Student: The target is the outer membrane protein TolC from Leptospira ryugenii, or possibly one domain of it: MKIDEALQIMQSSLDSLKESEVIKVSIKVTPELVLLGKGSPFDSLGFVTLMTEMEDRMSRLTGQDIFFNIMEVSNFNIDNPFLSAQAFGEYMISLV

The starting binder is a nanobody: EVQLVESGGGLVQAGESLRLSCAASGSASGIRFSGWYRQPPGKQREGVAAIYGVVFTLYAESVKGRFAISKANAKNTVYLQMNSLRPEDTAVYYCKVGAGRGRYWGQGTQVTVSS

In silico complex, binder last:
Amino acid sequence: MKIDEALQIMQSSLDSLKESEVIKVSIKVTPELVLLGKGSPFDSLGFVTLMTEMEDRMSRLTGQDIFFNIMEVSNFNIDNPFLSAQAFGEYMISLV
Amino acid sequence: EVQLVESGGGLVQAGESLRLSCAASGSASGIRFSGWYRQPPGKQREGVAAIYGVVFTLYAESVKGRFAISKANAKNTVYLQMNSLRPEDTAVYYCKVGAGRGRYWGQGTQVTVSS
Repeated sequence: MKIDEALQIMQSSLDSLKESEVIKVSIKVTPELVLLGKGSPFDSLGFVTLMTEMEDRMSRLTGQDIFFNIMEVSNFNIDNPFLSAQAFGEYMISLV
Repeated sequence: EVQLVESGGGLVQAGESLRLSCAASGSASGIRFSGWYRQPPGKQREGVAAIYGVVFTLYAESVKGRFAISKANAKNTVYLQMNSLRPEDTAVYYCKVGAGRGRYWGQGTQVTVSS
């Protein structure tokens, strides 16, 4: 899996969440997009739902049972939580 | 293999409380994620509350201050305390557990809040 493929999984998942009205705005995935933390365009409902949606898509695409644990993302700091799309995409690549 | 048993759902009036429980049986030690999701009638499943590890919690904005996720590690059980319930909280509630490399879902418990 390459970073562009990981970002596309994120894009498809966010589009689905917009279509189902879990999030209220269309969001374009860039490497700098903030998924969690200051500057994020969606709340924790959107984030938690996004994680499950991406797990489902990634599991179908890879044939593996994928589970995301954000505590395992490189440099994740519980005292100042922050996840960019780039950092999470790199984490997704590390699972496969 | 982990199996999840959910309980505590039901029919209540607006303003009342419920406590959902999700007990993990078949004991895979090392639960690293627990969460609650709900599927309202005619809608997609959405995240409600999550706890990563022991201390990092997230809540949907619509439930902050009303719902609380907790867990009792000695019992392998996750709880969702739901206070000040509203008709819009009506949904099937599912627990989810991440353990080892797998993710596990409960069968769902109906929560119905009448006005």

Where do they meet?

Tutor: On a largely helical face of the target. The binder's CDR2 covers a hydrophobic patch including target Leu36, Phe47, Val48 and Ile70, while CDR3 faces the acidic Glu55, Asp56 and Asp65. CDR1 lies near target Phe67 and Glu72, and the framework rests against Leu45, Thr49 and Thr52. Numbering runs sequentially along each chain, with no antibody scheme. All structures and changes in binding here are computed, not measured.

Student: Each candidate is compared with the parent, the best design so far. What do F33S, Y52Q and Y59F do?

Tutor: They are predicted to impair binding severely. In the parent, binder Phe33 lies against target Phe67, and binder Tyr52 against Asn69, Ile70 and Met71. Losing both rings plausibly costs hydrophobic contact, but the candidate cannot be placed reliably.

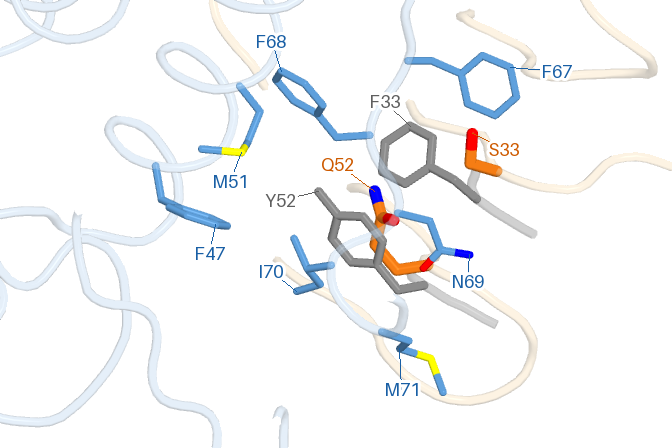
Binder Y52Q and F33S near target Phe67, Ile70 and Met71, with old side chains gray, new ones orange and target residues blue. These views use one predicted model apiece and draw its polar contacts as dashes; the text goes by what most predictions agree on, which may be fewer bonds.

Student: How about Y52W, K96R and R103Y?

Tutor: That candidate is far inferior by the score, with no dependable pose. In the parent's CDR3, Lys96 forms a salt bridge with target Glu55, and Arg103 with Asp56 and Asp65. Tyrosine cannot replace that charge, though the other, bulkier substitutions could also be responsible.

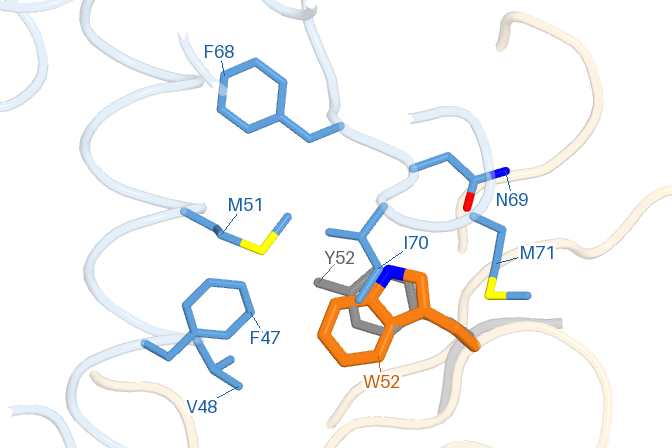
Binder Y52W beside target Asn69, Ile70 and Met71.

Student: And R32E, L58F and Y59F?

Tutor: These are predicted to improve binding, so the candidate becomes the parent. Binder Phe58 keeps leucine's contacts with target Ser44, Phe47 and Val48 and adds Leu36 and Ile70. That extra burial may offset binder Glu32, which meets target Phe67 but turns a salt bridge with Glu72 into a like-charge encounter. Binder residue 59 stays peripheral.

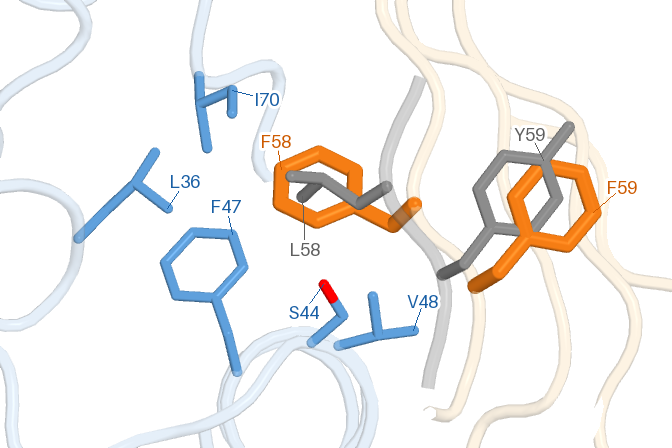
Binder L58F and Y59F with target Leu36, Ser44, Phe47, Val48 and Ile70.

Student: What follows from E32V, F58L and G102R?

Tutor: They are predicted to stabilize the complex further, and all carry forward into a new parent. Binder Val32 removes the repulsion with target Glu72 and contacts Phe67 and Asn69. Binder Arg102 adds a salt bridge to target Asp65, which glycine only brushed. Restoring binder Leu58 gives up target Leu36 and Ile70, so the gain probably comes from the other mutations.

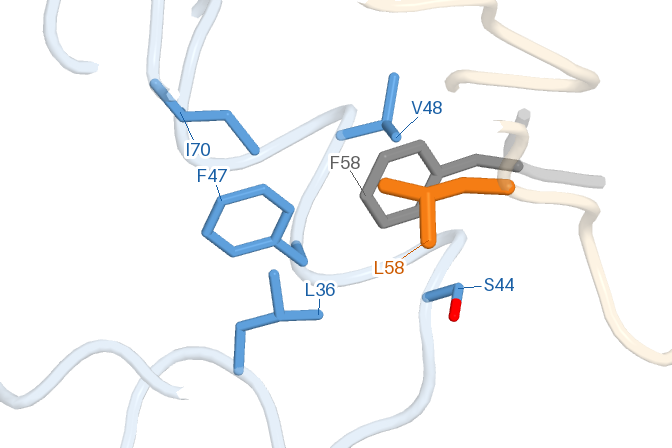
Binder F58L among target Leu36, Phe47, Val48 and Ile70.

Student: What about Y52Q, F56D and K96T?

Tutor: The prediction is that they are very harmful. No trustworthy pose emerges. The parent's Phe56 nestles among target Leu36, Ile70, Phe76, Ile78 and Pro81, an oily setting ill suited to aspartate. The binder also loses the Tyr52 ring and the Lys96 charge.

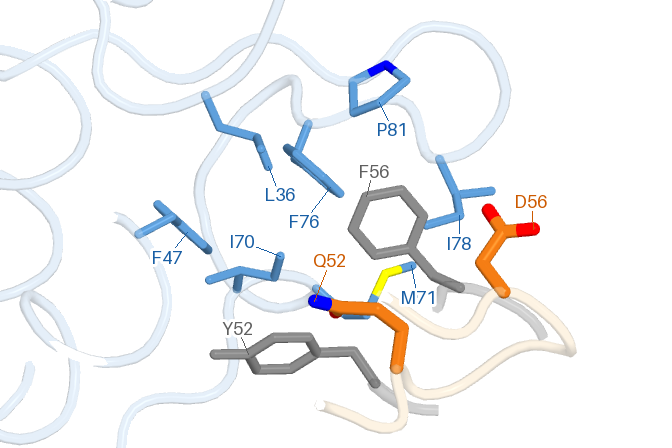
Binder Y52Q and F56D near target Ile70, Met71, Phe76 and Ile78.

Student: Suppose we make F33M, R101I and R103S.

Tutor: Binding is predicted to be greatly impaired. Binder Met33 and Ser103 still reach target Phe67, but the salt bridges from binder Arg101 to target Glu72, and from Arg103 to Glu55 and Asp56, disappear. Stripping positive charge from this acidic face is a likely cause.

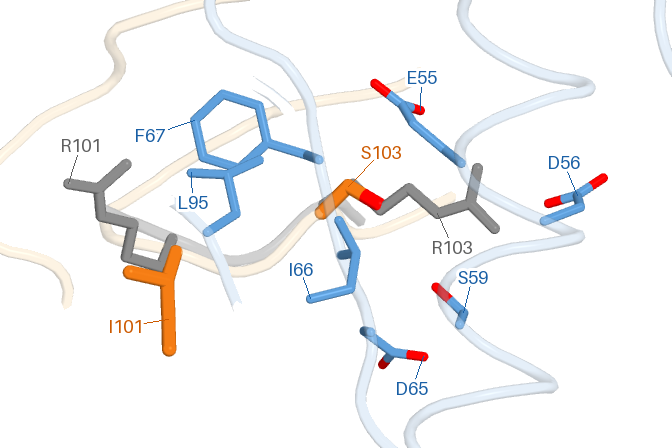
Binder R103S and R101I near target Glu55, Asp56, Asp65 and Phe67.

Student: How do F59N, K96T and R102N fare?

Tutor: They are predicted to destabilize the complex. Binder Lys96 hydrogen-bonds to target Thr52, pairs with Glu55 and touches Phe67, whereas the shorter threonine holds no lasting contact. Binder Asn102 gives up the bridge to target Asp65, again suggesting that CDR3 benefits from long, positive side chains.

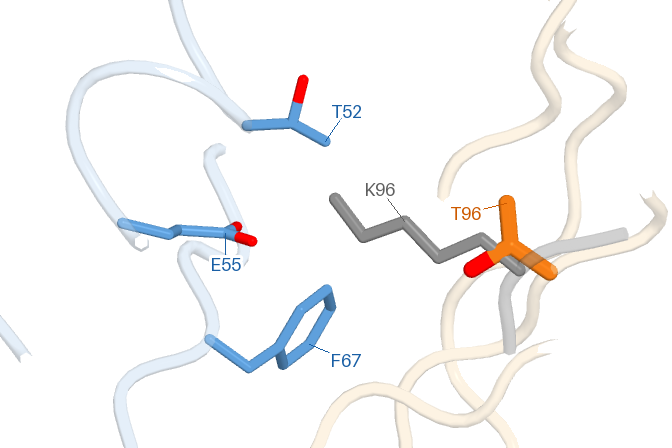
Binder K96T beside target Thr52, Glu55 and Phe67.

Student: And V32I, Y52E and L58T?

Tutor: This candidate is inferior by the score. Binder Glu52 leaves target Ile70 and Met71 for Val48, bringing charge to a nonpolar spot. Binder Thr58 trades target Phe47 and Val48 for Leu45, and Ile32 keeps Phe67 but loses Asn69. Thinner cover of the hydrophobic patch may explain it.

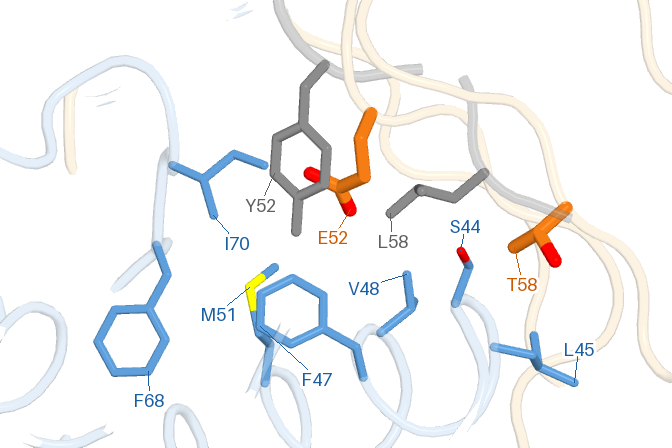
Binder Y52E and L58T around target Leu45, Phe47, Val48 and Ile70.

Student: What happens with L58S, F59I and R101G?

Tutor: They are predicted to be harmless, scoring about level with the parent, which stays. Binder Ser58 lets go of target Phe47 and Val48, and Gly101 loses the Glu72 salt bridge. New contacts, such as binder Phe33 with target Val48, may compensate. Neither Leu58 nor Arg101 looks indispensable to the binder.

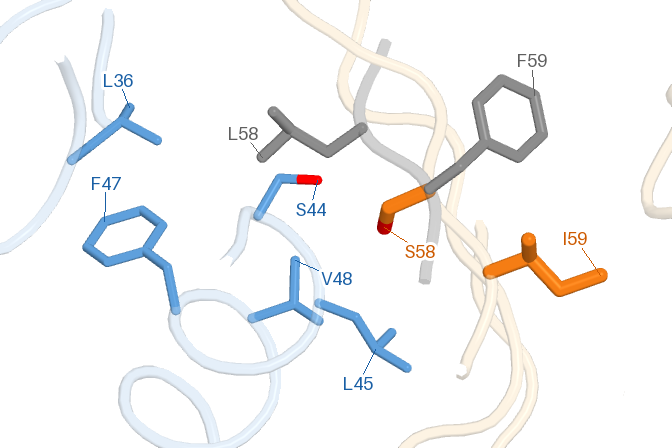
Binder L58S and F59I near target Ser44, Leu45, Phe47 and Val48.

Student: What of G53A, F56Y and L58T?

Tutor: A large destabilization of the complex is predicted. Binder Tyr56 abandons the hydrophobic pocket for target Ser44, perhaps because its hydroxyl is awkward to bury. Binder Ala53 gains contact with target Met71, and Thr58 hydrogen-bonds to the Leu45 backbone while losing Phe47 and Val48. Since serine at 58 is tolerated, the emptied pocket is the stronger suspect.

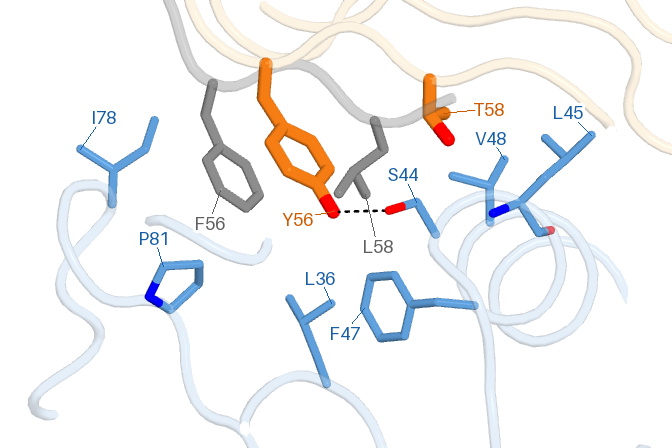
Binder F56Y and L58T with target Leu36, Ser44, Leu45 and Ile78.

Student: And F33M, F56L and R103S together?

Tutor: By the score, they are far inferior. Binder Leu56 retains target Phe76, Ile78 and Pro81 but misses Leu36 and Ile70. Binder Met33 keeps target Phe67, while Ser103 forfeits the bridges to Glu55 and Asp56. Both candidates pairing F33M with R103S fall sharply, though neither separates those mutations.

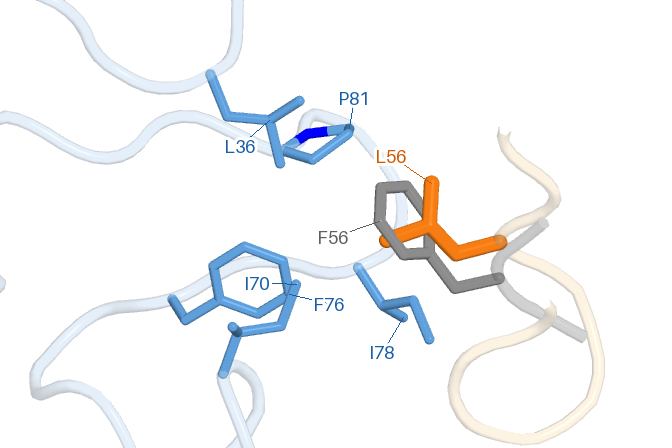
Binder F56L among target Leu36, Ile70, Phe76, Ile78 and Pro81.

Student: How does V32I do with F56N and F59Y?

Tutor: The combination is predicted to be harmful. Binder Ile32 keeps valine's contacts and Tyr59 remains marginal, but the small, polar Asn56 only grazes target Ile78. Binder Leu58 also slips off target Phe47 and Val48. That points toward the lost ring at binder position 56.

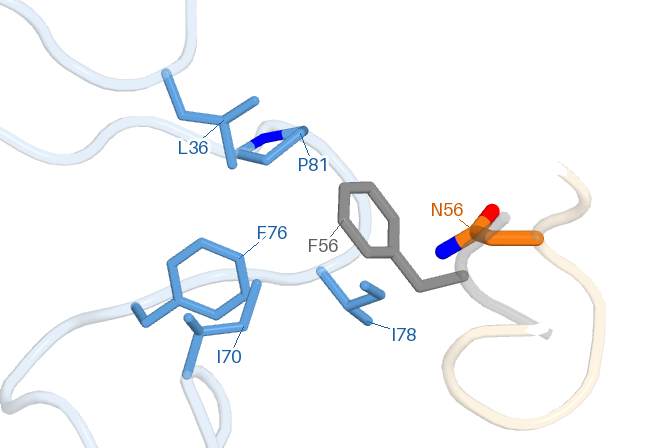
Binder F56N beside target Ile70, Phe76 and Ile78.

Student: What if F56N comes with F33D and R101T?

Tutor: Then binding is predicted to suffer badly, and the pose is too uncertain to read. The binder loses its rings against target Phe67 and the pocket, along with its bridge to Glu72. Aspartate may also be unwelcome so near an acidic surface.

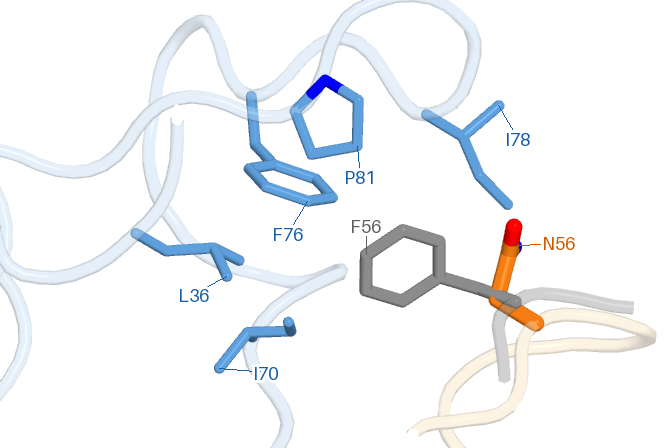
Binder F56N with target Leu36, Phe76 and Pro81.

Student: What do F33P, G100R and R103K give?

Tutor: A candidate far inferior by the score, which the contacts don't readily explain. Binder Lys103 swaps bridges to target Glu55 and Asp56 for one to Asp65, adding hydrogen bonds to Ser59 and the Ile66 backbone. Binder Arg100 finds no steady partner. Binder Pro33 contacts target Phe67 and Asn69 while Val32 loses both, so proline may distort CDR1.

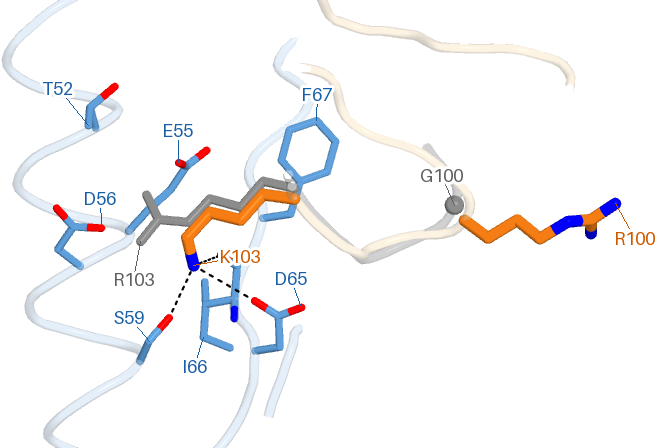
Binder R103K and G100R near target Glu55, Asp56, Ser59 and Asp65.

Student: How about G53L, F56L and G98A?

Tutor: These are predicted to impair binding. Binder Ala98 settles against target Phe67, but Leu53 makes no consistent contact, and Leu56 touches only Ile78 in the target's pocket. Leucine, though hydrophobic, seems unable to span what phenylalanine does.

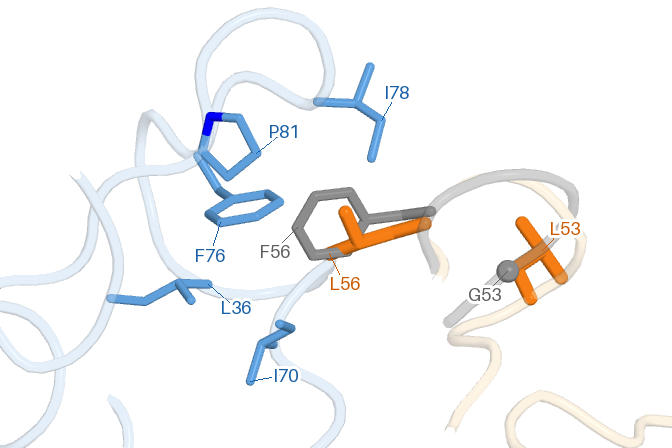
Binder F56L and G53L near target Ile70, Phe76 and Ile78.

Student: And F33Y, L58R and R102L?

Tutor: They are predicted to destabilize the complex greatly. The binder adopts a different pose, with Arg58 leaving the hydrophobic patch for target Thr52 and Glu55. Binder Tyr33 loses target Phe67, and Leu102 loses Asp65. Arginine's need for a polar partner may drive the shift.

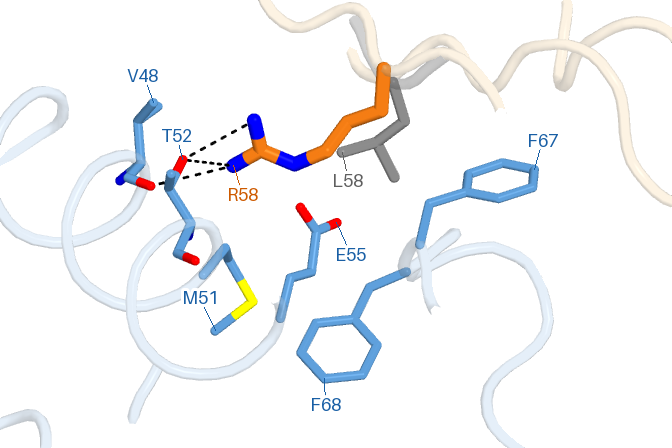
Binder L58R near target Val48, Thr52 and Glu55, with the old binder laid onto the new pose.

Student: What is the outcome of F59Y, K96V and G98K?

Tutor: They are predicted to be very harmful, leaving no credible pose. Binder Val96 cannot make lysine's bonds to target Thr52 and Glu55. A lysine at binder position 98 evidently doesn't make up for that, and might crowd target Phe67.

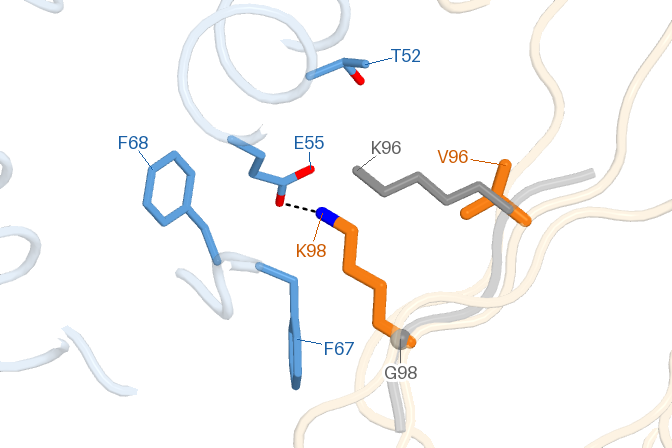
Binder K96V and G98K near target Thr52, Glu55 and Phe67.

Student: And F33H, L58G and G100L?

Tutor: Predicted binding is much impaired, and the binder's placement is unresolved. His33 offers target Phe67 a more polar ring, Gly58 has no side chain for Phe47 and Val48, and Leu100 adds bulk to the binder's CDR3. Any of these could contribute.

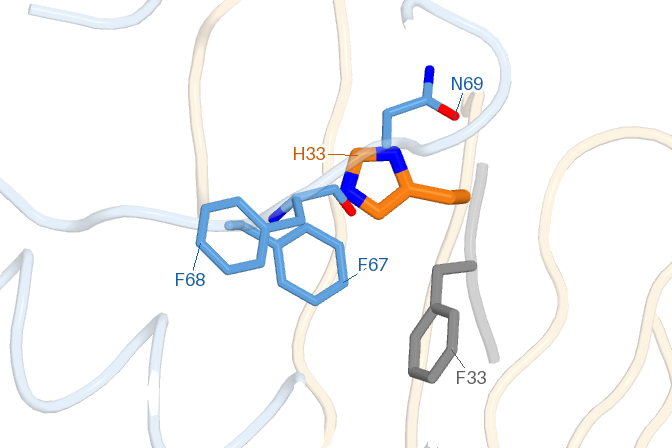
Binder F33H beside target Phe67, Phe68 and Asn69.

Student: Which design is best overall?

Tutor: The one carrying R32V, Y59F and G102R relative to the start. It is far superior by the score, and its interface is predicted with confidence: EVQLVESGGGLVQAGESLRLSCAASGSASGIVFSGWYRQPPGKQREGVAAIYGVVFTLFAESVKGRFAISKANAKNTVYLQMNSLRPEDTAVYYCKVGAGRRRYWGQGTQVTVSS

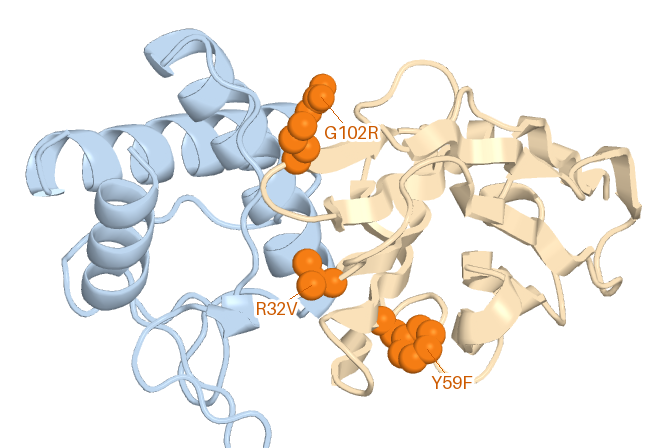
The whole final complex, with the target pale blue, the binder pale orange and side chains that differ from the start as orange spheres.

Student: So what does this target want from a binder?

Tutor: The predictions favor hydrophobic cover beside positive charge, although mutations come in groups and individual roles are inferred. On the binder, keep Phe56 in the pocket of target Leu36, Ile70, Phe76, Ile78 and Pro81, Tyr52 against Ile70 and Met71, and Phe33 with a nonpolar Val32 against Phe67.

For the acidic face, they favor binder Lys96 toward target Thr52 and Glu55, Arg103 toward Glu55 and Asp56, and Arg102 toward Asp65. The binder's framework supports this through Tyr37, Gly47 and Trp105, along the target helix from Val48 to Thr52.

Binder positions 58, 59 and 101 look more forgiving, with leucine or phenylalanine at 58 in the improved candidates. Avoid polar or smaller residues at binder position 56, charges on the hydrophobic patch, and losing the positive side chains at 96 and 103. Adding positive charge without a partner in reach shows no predicted benefit.